User: The target is the molecular chaperone DnaJ from Puniceicoccales: MKKSQIFQTKVDEQPDNSLFRFSLGQALHEEGAASESIPHLQHCADSREDWMLPRILLGKALLQAGRPSEAKPILEKALNLAVEQHHDDPAGELRALIADL

The starting binder is a nanobody, numbered sequentially along its chain: DVQLVESGGGLVQAGGSLRVSCAASGRTFSIQGMGWFRQAPGKEREFVAAIRWIDGSTYYADSVKGRFTISRDSAKNTVYLQMNSLKPEDTAVYYCAATEWPGLYDELLGDEDLYWGQGTQVTVSS

Structure prediction before any mutation:
């Protein structure tokens, strides 16, 4: 059974659990279905202002869906979080992504 | 690629205390939880304790509740297991584990969703 099917079941049981939504979004990214992750990762981003990873995945999913104007502010917030939280590798990747927008 | 290195194991008398630590390196920004398992000779590996990265929630096996404390230093990507009131039954190899899956940390008992350390021996003499 795919991880996305496992986490979809958990999200159906507990729709407001942002940890299950993040895990579903991460599974969808790994499975090549990143655009399907958007509503789940948006839920995660809305749930916590300091959560970097869902913003990275959300921004990337929006870029893959052809929605760069929506992705840019999300990736910029993720970059600020990466810098504040001392995540140098994600910060470098985010700078490169944003520069191409 | 996450690498985990345990340290702090050793020999201690029953009733004593010991602290083990685990440092993560590599792709550490993706870690969503870390914890400890242990395996005594001839027994199955068993869950000991875990801490979730996003909110600091902790979980403990019933056999160690009240005696063991897991904590973290997120700036160093390190978790600690403080083991008090040690018993001979606590003798085992203690393995550090890490996961990228915040919704599965203690619901998955298999190896497939975890990064593992090499283990550190804790021996409690009577």

Model: Every structure and binding outcome here comes from prediction, and none from measurement.

User: Describe the change in predicted affinity resulting from F29Y, in the binder's CDR1.

Model: Predicted affinity falls. The binder's F29 rests against the target's M52, L53, H87 and P90, a mostly nonpolar patch. With tyrosine, the binder has no reliable modelled position. The added hydroxyl may be hard to accommodate there.

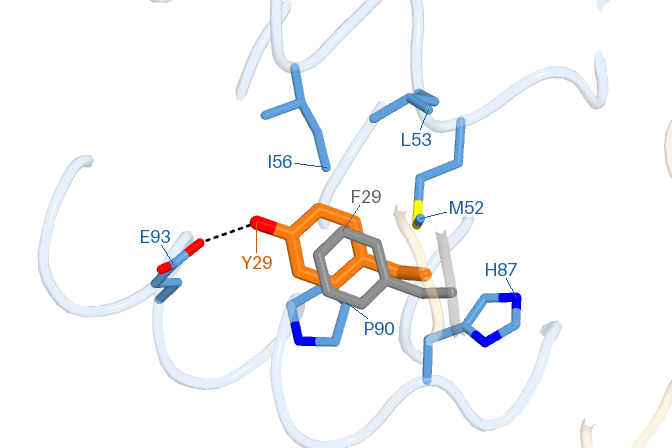
F29Y beside the target's M52, L53, H87 and P90, with the old side chain gray, the new one orange and target residues blue. The close-ups each come from a single predicted structure, whose polar contacts are dashed; the text counts only contacts that most of the models share.

User: Does D113A, in CDR3, reduce predicted affinity?

Model: Yes, it reduces it greatly. D113 forms a salt bridge with the target's K3. Alanine has no charge to offer, and the placement of the binder becomes uncertain, which suggests that this pair helps anchor the loop.

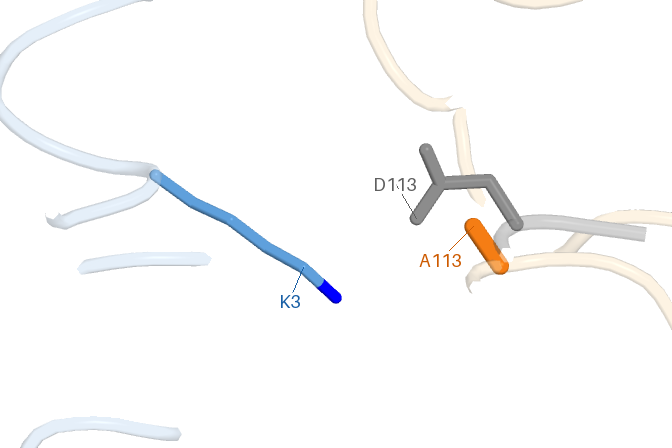
D113A with the target's K3.

User: Is predicted binding preserved in the F29M variant?

Model: No, it's reduced. Methionine is hydrophobic too, but no dependable pose emerges. The target patch around M52 and L53 seems to prefer phenylalanine's flat, rigid ring to a flexible chain.

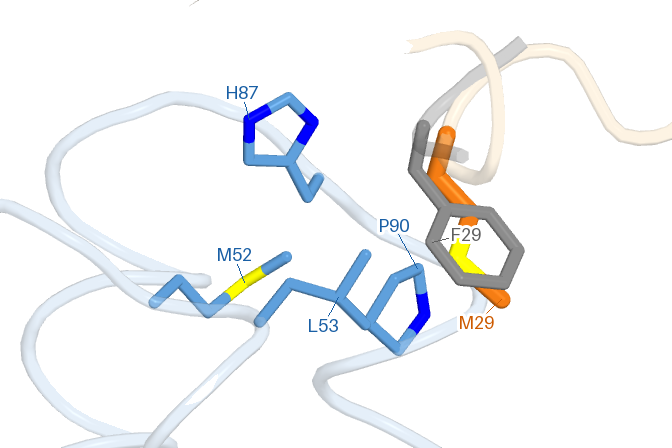
F29M with the target's M52, L53, H87 and P90.

User: Predicted gain, loss or no change from E100L, in CDR3?

Model: Essentially no change, so the starting design remains the running best. Both residues make a backbone hydrogen bond with the target's Q26, and the glutamate side chain appears to contribute little.

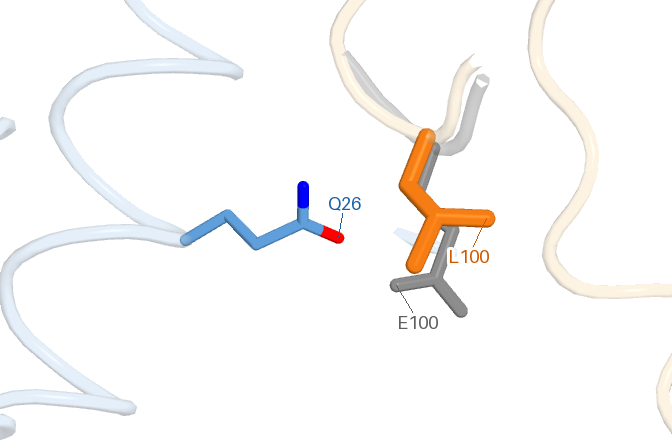
E100L with the target's Q26.

User: What happens to predicted affinity with D113R?

Model: It falls sharply. The salt bridge partner of the target's K3 becomes a positive residue likely to repel it, and the model cannot place the binder with confidence. Together with the alanine result, this points to a need for negative charge.

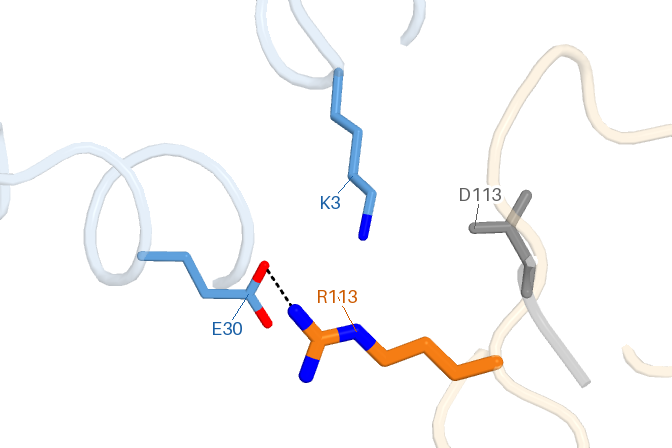
D113R with the target's K3 and E30.

User: Does I54L, in CDR2, reduce predicted affinity?

Model: No, it leaves it about as is, and the change is not kept. I54 lies against the target's R48 and W51, with a backbone hydrogen bond to R48. Leucine loses the bond but keeps both packing contacts, so hydrophobic bulk may matter more here.

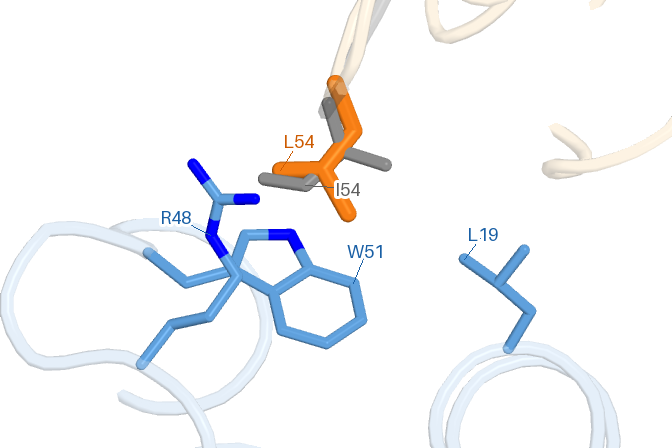
I54L with the target's L19, R48 and W51.

User: Is predicted binding preserved in the E100R variant?

Model: Preserved and improved. Arginine keeps the backbone hydrogen bond with the target's Q26 and adds a salt bridge to its E30. Simply removing the negative charge with leucine makes no difference, so the new charge pair is the likely benefit. E100R joins the running best.

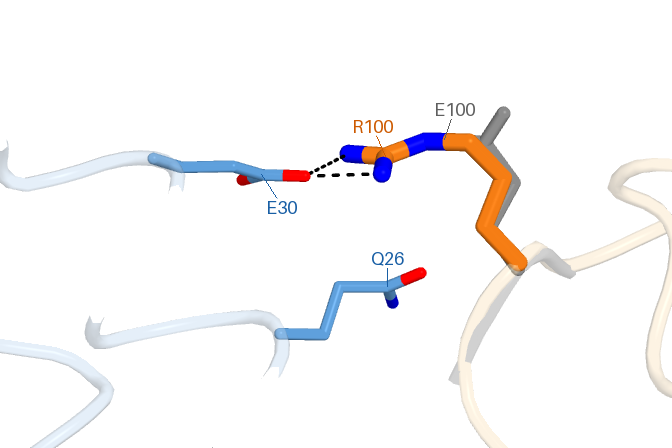
E100R with the target's Q26 and E30.

User: Gain, loss or no change in the prediction from F29P?

Model: A large loss. In the running best, F29 touches the target's M52, H87 and P90, while the proline variant has no trustworthy pose. Proline removes the aromatic ring and constrains the backbone, and either could hurt.

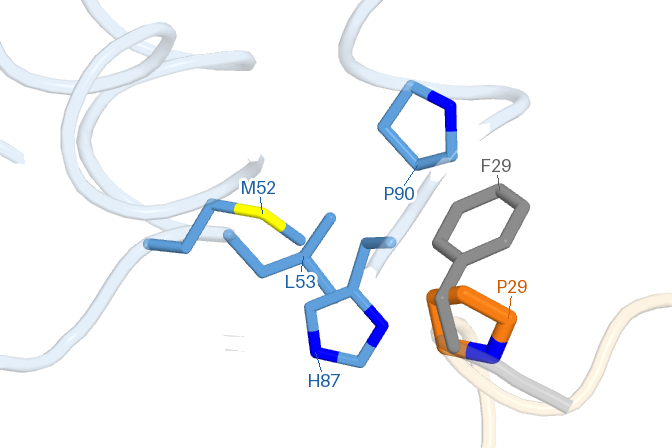
F29P laid onto the earlier design's pose, with the target's M52, L53, H87 and P90.

User: Describe how predicted affinity responds to W101R, in CDR3.

Model: It drops steeply. W101 spreads across the target's K3, F7, S23, Q26 and A27, and with arginine the predicted arrangement becomes unreliable. Arginine probably cannot replace that broad ring surface, and it would bring positive charge near K3.

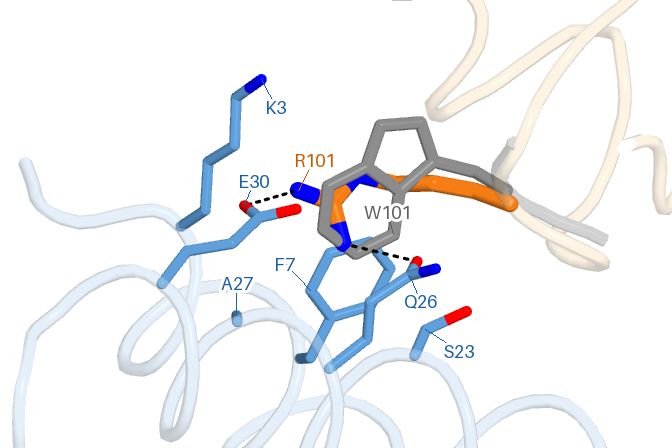
W101R with the target's K3, F7, S23, Q26, A27 and E30.

User: Does E107L, also in CDR3, lower predicted affinity?

Model: Yes, by a lot. E107 only grazes the target's K10, and leucine makes no consistent contact. A lost attraction to that lysine is possible, but the contacts don't explain so large a drop.

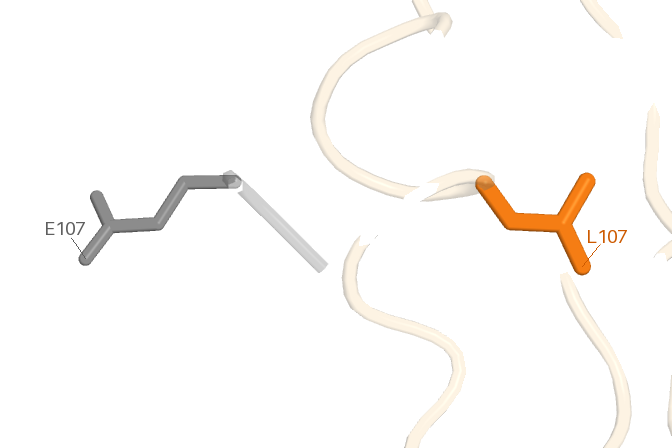
E107L, with the old binder laid onto the new pose and no target residue close enough to draw.

User: Does predicted binding hold up in the CDR3 variant P102A?

Model: It holds up and improves greatly. P102 sits against the target's L19 and F22. Alanine keeps L19, trades F22 for F20 and makes a backbone hydrogen bond with S23, while the binder's R100 gains another hydrogen bond to Q26. Replacing proline frees a backbone NH and may let the loop settle more snugly. The running best now carries E100R and P102A.

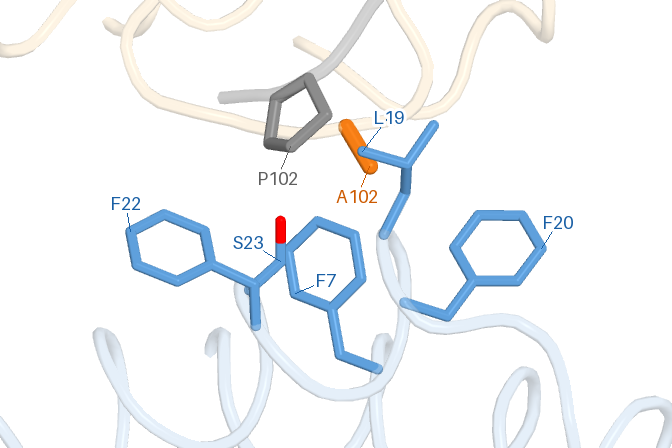
P102A with the target's F7, L19, F20, F22 and S23.

User: Predicted gain, loss or no change from L109Y, further along CDR3?

Model: Loss. L109 brushes the target's F7, and tyrosine touches K3 and F7 only lightly. Elsewhere, the binder's R100 loses its extra bond to Q26, A102 leaves F20 and L108 leaves K10. The larger ring seems to disturb the loop for little return.

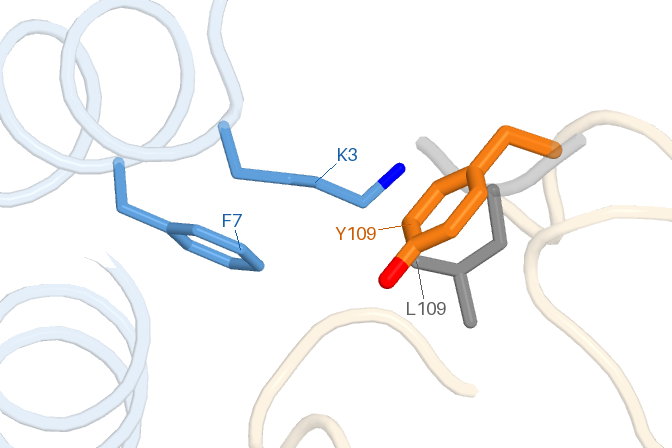
L109Y with the target's K3 and F7.

User: Describe the effect of A102Y on predicted affinity.

Model: It falls a long way. Tyrosine keeps the contact with the target's L19 and the backbone bond with S23, but loses F20. The binder's L108 picks up I6, while R100 loses its extra bond to Q26. This spot probably lacks room for a large ring.

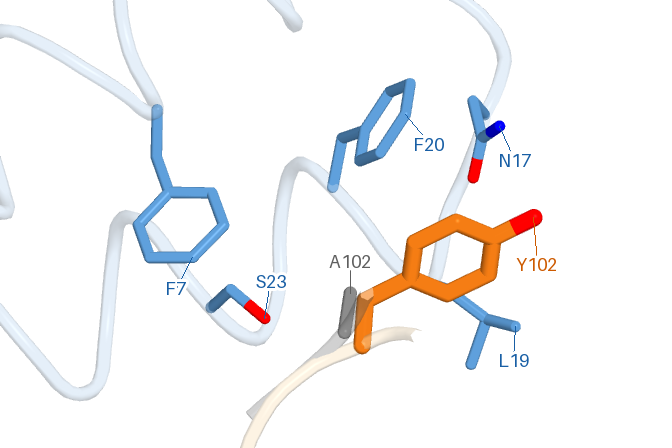
A102Y with the target's F7, N17, L19, F20 and S23.

User: Does R100H reduce predicted affinity?

Model: Yes, markedly. Histidine retains the backbone bond with the target's Q26 but loses both the additional bond to it and the salt bridge to E30. The binder's I54 also loses its backbone bond with R48. Shorter and mostly uncharged, histidine appears unable to do arginine's job.

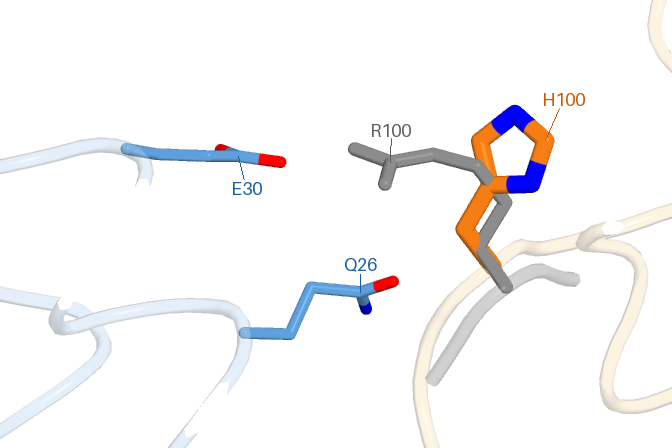
R100H with the target's Q26 and E30.

User: Is predicted binding preserved with T99D, in CDR3?

Model: No, it's much reduced. Neither residue has a lasting contact with the target. The binder's L109 gains packing against K3 and F7, and R100 loses its extra bond to Q26. The new charge might unsettle the loop, but the contacts leave the size of the loss unexplained.

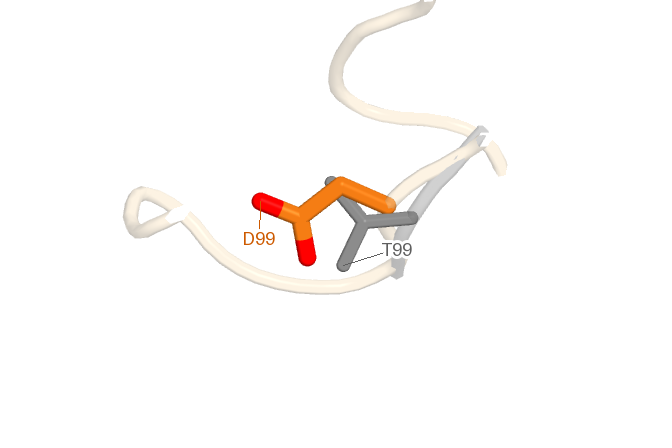
T99D, with no target residue near enough to draw.

User: Gain, loss or no change predicted for D113E?

Model: No real change, and the running best keeps D113. Glutamate preserves the salt bridge with the target's K3 and also packs against it, so charge seems to count for more than length. L109 gains K3 and F7 and R100 loses its extra Q26 bond, just as with T99D, so losing that bond need not be costly.

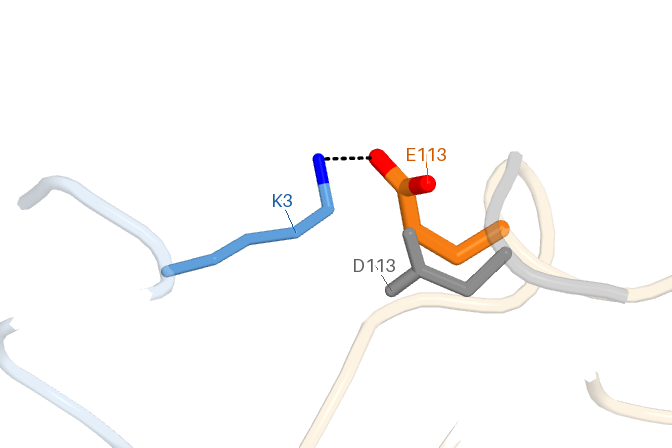
D113E with the target's K3.

User: How does predicted affinity change with I54T?

Model: It falls. Threonine gives up the packing on the target's R48 and W51 and the backbone bond with R48, leaving only glancing contact with L19 and R48. Leucine loses that bond without penalty, so the missing hydrophobic packing is the likelier cause.

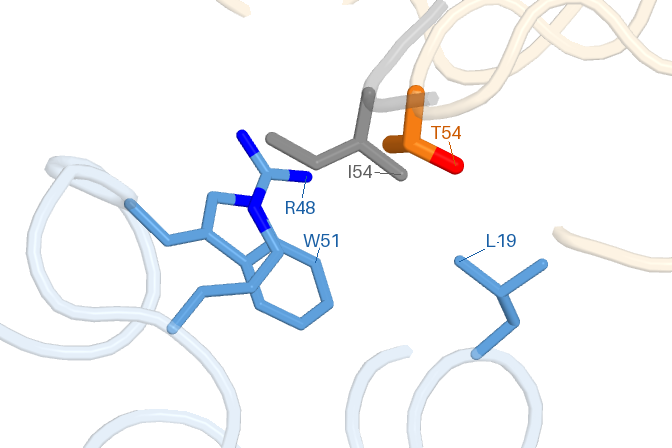
I54T with the target's L19, R48 and W51.

User: Which design is best overall?

Model: The one carrying E100R and P102A, which has a confidently modelled interface and is predicted to bind far better than the start.

Its sequence is: DVQLVESGGGLVQAGGSLRVSCAASGRTFSIQGMGWFRQAPGKEREFVAAIRWIDGSTYYADSVKGRFTISRDSAKNTVYLQMNSLKPEDTAVYYCAATRWAGLYDELLGDEDLYWGQGTQVTVSS

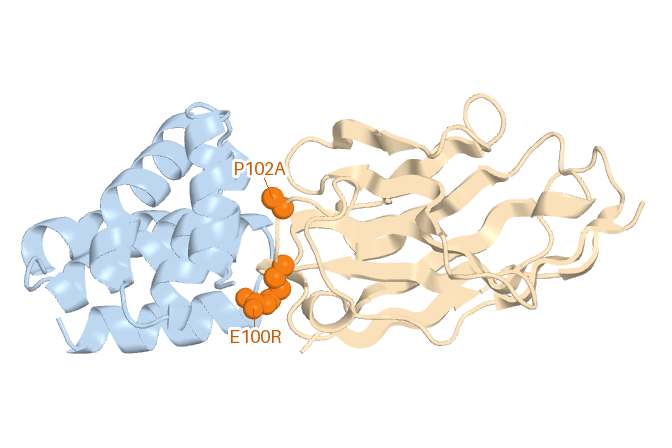
The whole final complex, with the target pale blue, the binder pale orange and the side chains changed from the start as orange spheres.

User: What does this target want from a binder?

Model: The predictions favor a CDR3 that covers the target's helices with a broad ring and a salt bridge on either side. Tryptophan at binder position 101 supplies the ring, arginine at 100 pairs with the target's E30 and bonds to Q26, and aspartate or glutamate at 113 pairs with its K3. Position 102 does best with a small alanine, lying against the target's L19 and F20 and bonding through the backbone with S23.

Outside CDR3, they favor phenylalanine at 29 for the target's M52, L53, H87 and P90, and isoleucine or leucine at 54 for its R48 and W51. The binder's Q32, R52 and L108 also make contacts, but are untested.

The predictions argue against tyrosine, methionine or proline at 29, threonine at 54, histidine at 100, arginine at 101, proline or tyrosine at 102, and removing or reversing the negative charge at 113. They also favor leaving T99, E107 and L109 as they are: each has little or no contact with the target, yet the change tried at each lowers predicted affinity.